The target was the Rap1a immunity protein domain-containing protein from Pseudomonas.

Target sequence: MKAWIGATAIIGTLASGSAMALDGNGLLSSCQTTIKYSEGDKNVSAFDVGQCTGMVDGVEGAILVLNDSVTSNMKTCYPVAGTTNIQKARIVVKYLQEHPDQLHLPASMLTVIAYMGAFPCKK

Starting nanobody, numbered sequentially along the chain: QVQLQESGGGLVQPGGSLRLSCAASGDTFNIILVGWYRQSPGKQRELVATILGSGDIYHVYSVKGRFTISRENAKNAWYLQMNSLKPEDTGVYYCHALLRDYSTSWGQGTQVTVSS

Co-folded model of the target and the binder:
């Protein structure tokens, strides 16, 4: 009874999974959920919508601040008119779906890569 | 496009260190991500460390702080410093590059054996 209630071994065992940063698997799931929400599906996790939106908006913001400090092959050239968070979520989902061999990589890294390919700089 | 050549593998005792090298030739300017992968006997290939950029930007992924990926400026080479090696680190280590057009390249691999 106490061992089952005191499930410290079970909690410890269940927590034996790593406290790893969000990867491509989690980002794909969160951004697919976010796209469904944008299309009218109200039965979605607010956490997933927030996680996707935070990632796609946050990475874009960081790139915009740092873009002049990176080498030319690492630059991202966003449209002058700007982009929406749902547009960015779709770009990320497309990239992740096309590259399942990369889904173990960190979500922020994959988001940067997706943007660099989607928004190349002209020569 | 990009050719990758690994070197630096070998036999080492537990607790020892090795430094793997990945030399790139060809269209190296467009490399945007380099990763080290390993394939242990009877297992699938797995990511060990990865770094963004062919220049001054990088993002380090290391296995529990024992492995460090780095790039040597001006040499088109990436390194995996492996410290505190354990028998479970035994396997073939591969260098992998992702280019800006999303094409990829793999090296041929270098054997690392950790045994007493």

Every judgment of binding here rests on computed structures of the interface, so both the contacts and the outcomes are predictions rather than measurements.

## Candidate 1: position 102

The first candidate had leucine in place of Tyr102, in the nanobody's CDR3 loop. The change was predicted to be harmful relative to its parent, the starting design. Leucine kept the position hydrophobic while giving up the aromatic ring and hydroxyl. Neither design could be placed reliably on the target, so no contact explained the difference.

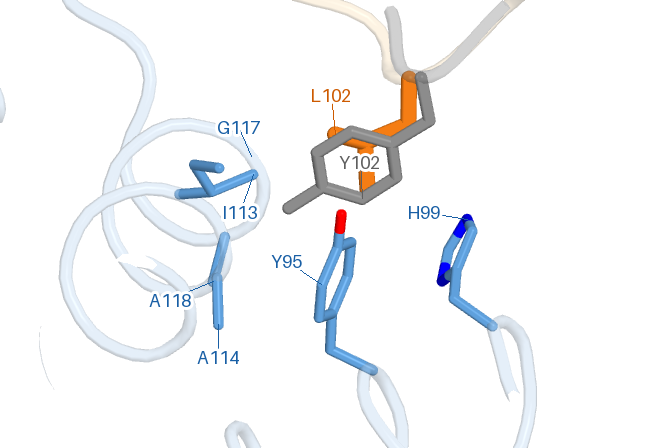
Leucine (orange) in place of the nanobody's Tyr102 (gray), with target residues in blue, including Tyr95, His99 and Ile113. The close-ups each come from a single predicted structure, whose polar contacts are dashed; only those that persist from model to model count as bonds in the text.

## Candidate 2: positions 33 and 102

Threonine in place of Leu33 in CDR1, together with glutamine in place of Tyr102, was predicted to be harmful. Both changes traded hydrophobic surface for smaller polar groups, and the binding orientation stayed uncertain. The parent was kept.

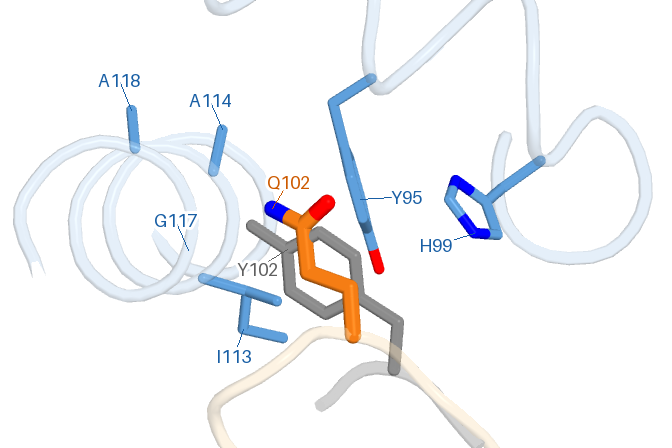
Glutamine in place of the nanobody's Tyr102, with target Tyr95, His99 and Ile113.

## Candidate 3: positions 33 and 53

Next came phenylalanine in place of Leu33 and, in CDR2, serine in place of Gly53. The pair was predicted to be harmful and was dropped. It added a ring to one loop and a hydroxyl to another, but yielded no dependable contacts to interpret.

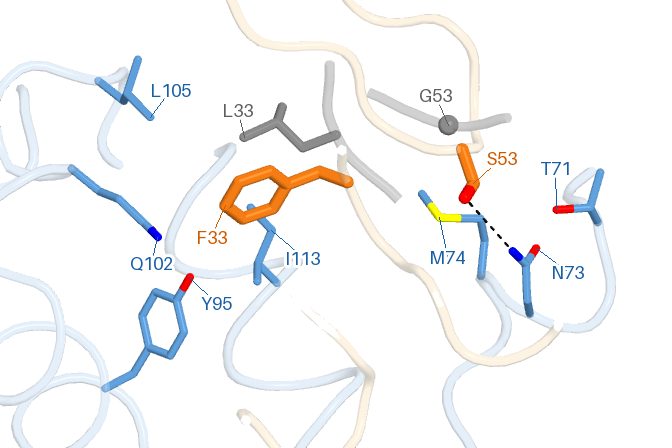
Phenylalanine and serine in place of the nanobody's Leu33 and Gly53, with target residues including Asn73, Met74, Leu105 and Ile113.

## Candidate 4: positions 53 and 102

This candidate carried methionine in place of both Gly53 and Tyr102, a combination predicted to be harmful. Methionine is flexible and can adapt to uneven nonpolar surfaces, yet no convincing complex emerged, and neither change was retained.

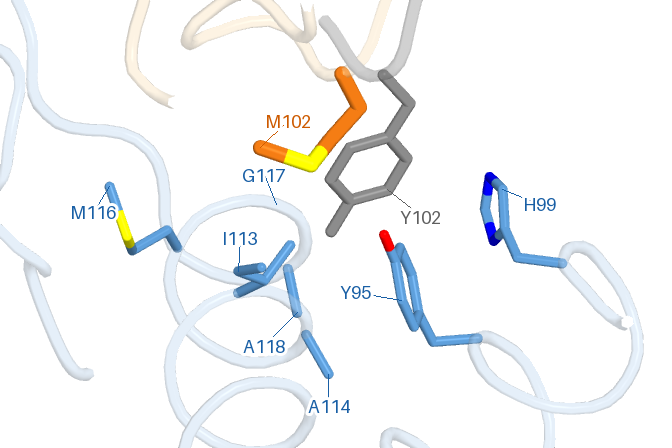
Methionine in place of the nanobody's Tyr102, with target Tyr95, His99, Ile113 and Met116.

## Candidate 5: positions 29 and 100

Alanine in place of Phe29 in CDR1 was paired with methionine in place of Arg100 in CDR3. Together they were predicted to be harmful, so the parent stood. An aromatic ring and a positive charge disappeared at once, and with the interface unresolved, neither loss could be singled out.

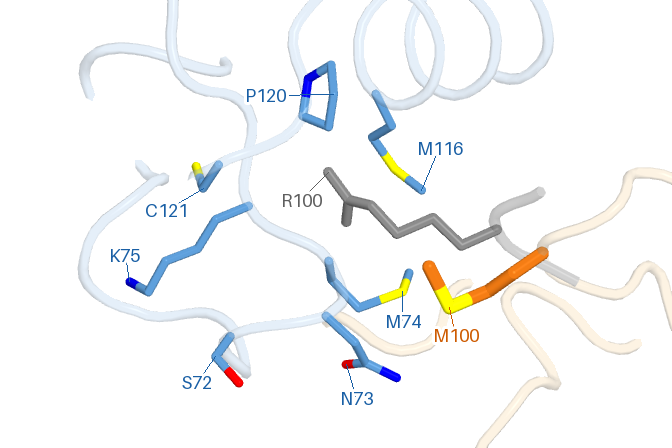
Methionine in place of the nanobody's Arg100, with target Ser72, Asn73, Met74 and Lys75.

## Candidate 6: position 100

On its own, serine in place of Arg100 was predicted to be harmful and was set aside. Arginine's length or positive charge may have been useful, although the nanobody's placement was too uncertain to identify a partner on the target.

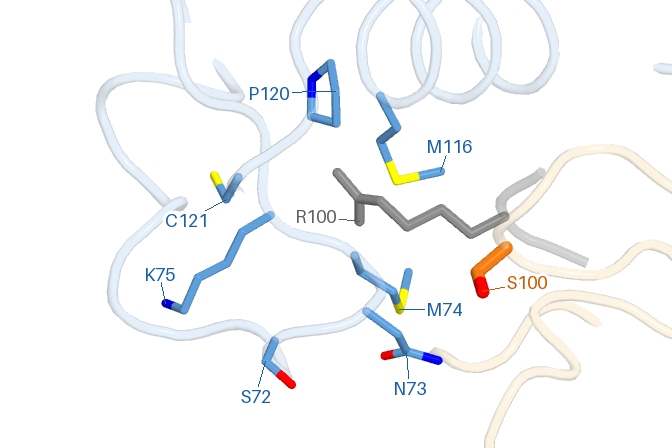
Serine in place of the nanobody's Arg100, with target Ser72, Asn73, Met74 and Lys75.

## Candidate 7: positions 33 and 53

Putting tryptophan in place of both Leu33 and Gly53 was predicted to be harmful. Large rings can bury considerable surface when there is room for them, but these produced no settled binding mode. The starting design remained the parent.

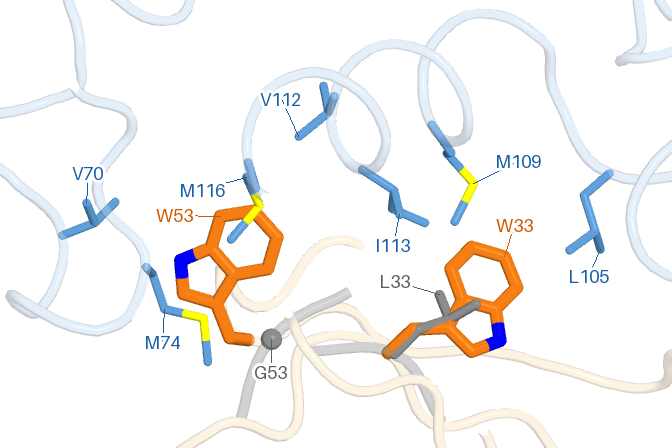
Tryptophan in place of the nanobody's Leu33 and Gly53, with target Met74, Leu105, Met109 and Ile113.

## Candidate 8: positions 56 and 102

Methionine in place of Asp56 in CDR2 came with glycine in place of Tyr102. The combination was predicted to be helpful and became the parent.

Where the starting design had no reliable orientation, this one docked with its Met56 against target Met109. Its Gly102 made no lasting contact. Replacing a carboxylate, which is costly to bury, with a nonpolar side chain plausibly suited the target's methionine. Removing the tyrosine might also have relieved crowding or freed the loop, so the credit belonged to the pair.

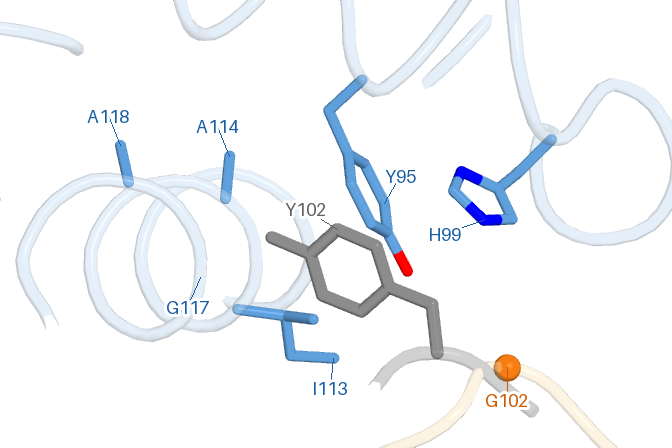
Glycine in place of the nanobody's Tyr102, with target Tyr95, His99 and Ile113.

## Candidate 9: position 56

Tryptophan in place of Met56 was predicted to be very harmful. The parent's methionine had rested on target Met109, whereas with tryptophan the whole nanobody lost its defined placement. A broad, rigid ring probably fitted less well than a slender, flexible chain. Met56 stayed.

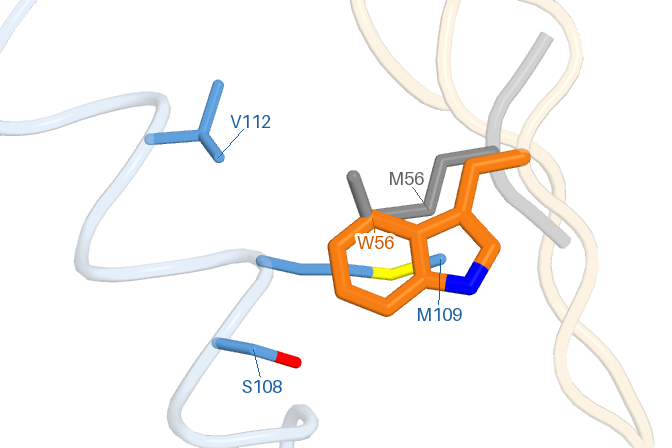
Tryptophan in place of the nanobody's Met56, with target Ser108, Met109 and Val112.

## Candidate 10: positions 99 and 100

Two adjacent CDR3 changes, serine in place of Leu99 and lysine in place of Arg100, were predicted to be helpful. Both were carried forward.

Position 99 had no persistent target contact before or after. Lys100 preserved arginine's charge and its hydrogen bond to the backbone of target Asn73. The new interaction appeared in CDR1, where the backbone of the nanobody's Ile31 also hydrogen-bonded to Asn73. The loops may have settled differently, through either change or both.

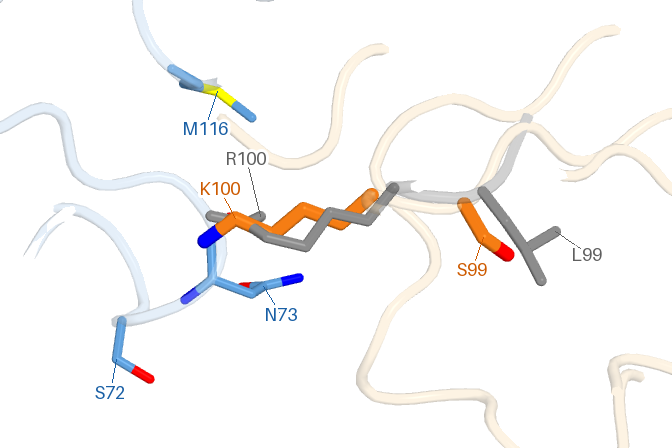
Serine and lysine in place of the nanobody's Leu99 and Arg100, with target Ser72, Asn73 and Met116.

## Candidate 11: positions 53 and 58

CDR2 received tryptophan in place of Gly53 and lysine in place of Tyr58. The changes were predicted to be harmful and were discarded.

Gly53 had only grazed target Met74, while tryptophan lay against Val70, Met74 and Met116. Lys58 kept tyrosine's contact with target Pro106 but exchanged Ala21 for Met109. Elsewhere, the nanobody's Ile31 lost its hydrogen bond to Asn73, and its Ile32 and Leu52 left target Met116 and Met74, respectively. The ring may have gained its contacts by displacing useful neighbors, though losing Tyr58 could also have mattered.

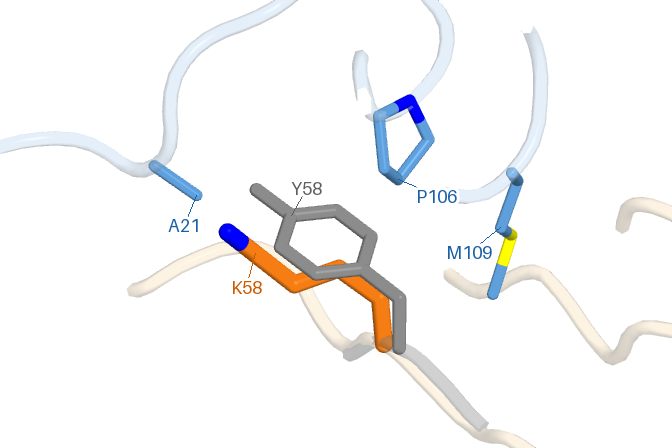
Lysine in place of the nanobody's Tyr58, with target Ala21, Pro106 and Met109.

## Candidate 12: position 32

In CDR1, leucine in place of Ile32 was predicted to be harmful. Isoleucine had nestled among target Met74, Ile113 and Met116. Leucine reached only Ile113, and the bond from the nanobody's Ile31 to target Asn73 vanished. Since these side chains are isomers, the site apparently depended on where the chain branched. Ile32 was retained.

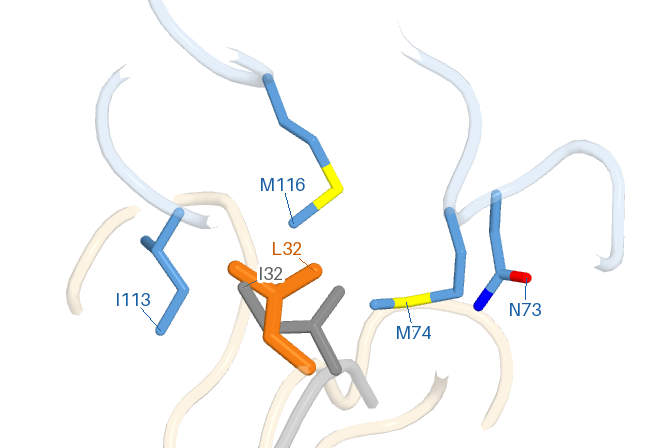
Leucine in place of the nanobody's Ile32, with target Asn73, Met74, Ile113 and Met116.

## Candidate 13: position 56

The sole change was tyrosine in place of Met56, and it was predicted to be severely harmful. The parent's packing against target Met109 gave way to a complex with no trustworthy arrangement. Taken with the tryptophan result, this suggested that aromatic bulk fitted poorly here, and the parent was kept.

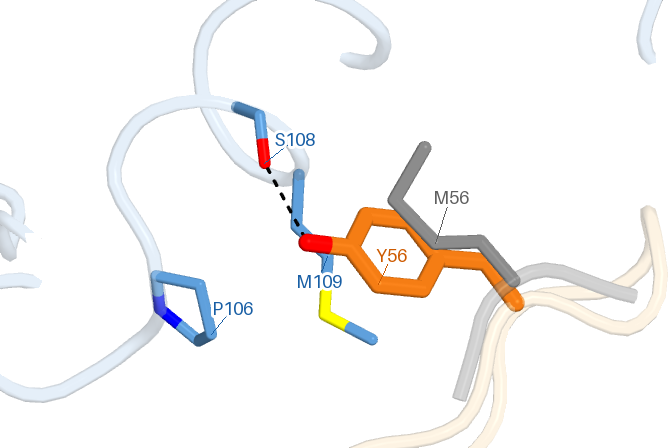
Tyrosine in place of the nanobody's Met56, with target Pro106, Ser108 and Met109.

## Candidate 14: position 55

Valine in place of Gly55, in CDR2, was predicted to be helpful, making this the new parent. Neither residue touched the target consistently, but the neighboring Met56 now packed against target Ser108 as well as Met109. Valine allows fewer backbone conformations than glycine, so it may have acted indirectly by steadying the loop that presented Met56.

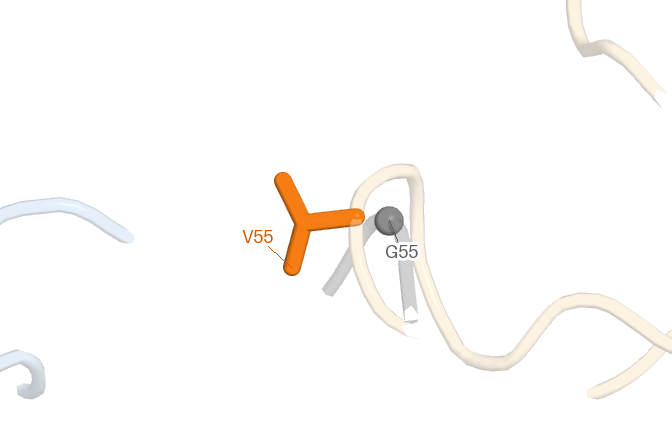
Valine in place of the nanobody's Gly55, with no target residue near enough to be drawn.

## Candidate 15: positions 32 and 57

Combining histidine in place of Ile32 with valine in place of Ile57 was predicted to be harmful, and neither was adopted.

His32 kept contact with target Met74 and Met116, lost Ile113, and hydrogen-bonded to the backbone of Asn73. Meanwhile, the nanobody's Lys100 lost its own bond to that backbone. Position 57 in CDR2 only brushed target Met109 either way, while the nanobody's Leu33 gained contact with it. The new hydrogen bond thus looked like an exchange, possibly paid for with poorer nonpolar packing at position 32.

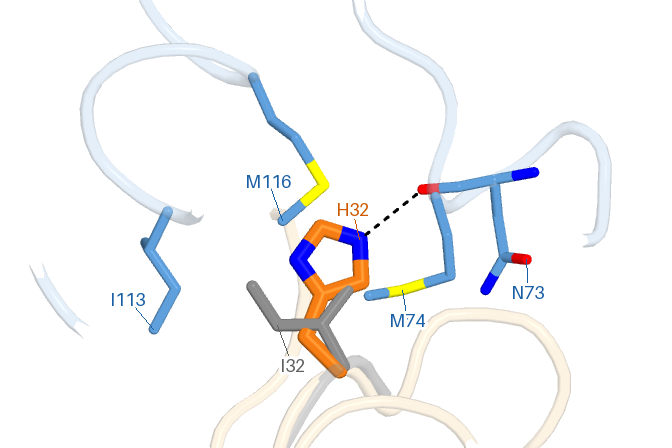
Histidine in place of the nanobody's Ile32, with target Asn73, Met74, Ile113 and Met116.

## Candidate 16: positions 52 and 57

Here CDR2 had phenylalanine in place of Leu52 and leucine in place of Ile57. This pairing was predicted to be very harmful, leaving the parent unchanged.

Phe52 retained leucine's contacts with target Met74, Met109, Val112 and Ile113, and added Met116. The nanobody's Leu33 also reached Met109, which position 57 still only skimmed. These contacts did not explain the decline. Strain from the larger ring was one possibility, and a loop disturbed at position 57 was another.

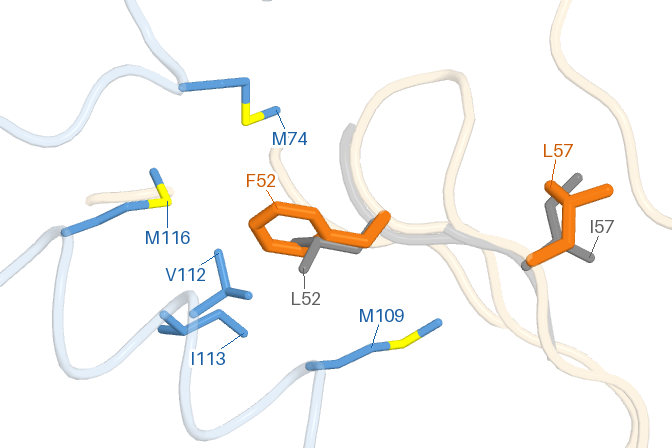
Phenylalanine and leucine in place of the nanobody's Leu52 and Ile57, with target Met74, Met109, Val112, Ile113 and Met116.

## Candidate 17: positions 32 and 56

Phenylalanine in place of Ile32, alongside tyrosine in place of Met56, was predicted to be strongly harmful and was rejected.

Phe32 held on to target Met74 and Ile113 but lost Met116. Tyr56 preserved the packing against target Ser108 and Met109 and added a hydrogen bond to Ser108. However, the nanobody's Leu33 and Thr50 lost contact with target Leu105 and Pro106, respectively. One or both rings may have propped the surfaces apart, outweighing the added bond.

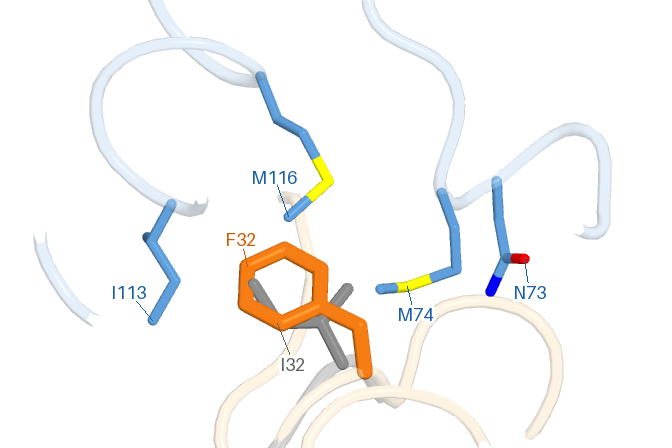
Phenylalanine in place of the nanobody's Ile32, with target Asn73, Met74, Ile113 and Met116.

## What the predictions favored

Candidate 14 was the best design overall, predicted to bind far better than the start, although its modelled interface was only moderately certain. It carried Val55, Met56, Ser99, Lys100 and Gly102.

Final sequence: QVQLQESGGGLVQPGGSLRLSCAASGDTFNIILVGWYRQSPGKQRELVATILGSVMIYHVYSVKGRFTISRENAKNAWYLQMNSLKPEDTGVYYCHALSKDGSTSWGQGTQVTVSS

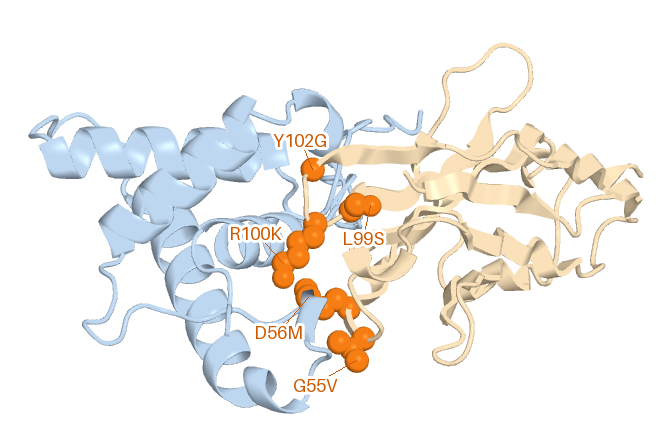
The whole final complex, with the target pale blue, the nanobody pale orange and the side chains that differ from the start as orange spheres.

The predictions favored aliphatic side chains of the proper shape against the target's hydrophobic helical surface. The nanobody's Ile32 met target Met74, Ile113 and Met116, while its Leu52 covered Met74, Met109, Val112 and Ile113. Its flexible Met56 lay on target Ser108 and Met109, and fared better with valine than glycine beside it.

Target Asn73 provided a polar anchor, hydrogen-bonding with the nanobody's Lys100 and the backbones of its Phe29 and Ile31. A long, positive side chain seemed preferable at position 100. The target loop from His104 to Pro106 was held by the nanobody's Leu33, Thr50 and Tyr58, and by framework residues Leu47 and Tyr37, the latter hydrogen-bonding to His104. None of these was tested alone.

The predictions argued against aromatic rings at position 56 and against replacing Ile32, even with leucine. Rings at positions 33, 52 and 53 also fared poorly, though only tested in paired changes. Overall, they favored preserving the close nonpolar fit and the bonds to Asn73 over adding bulk to reach more of the target.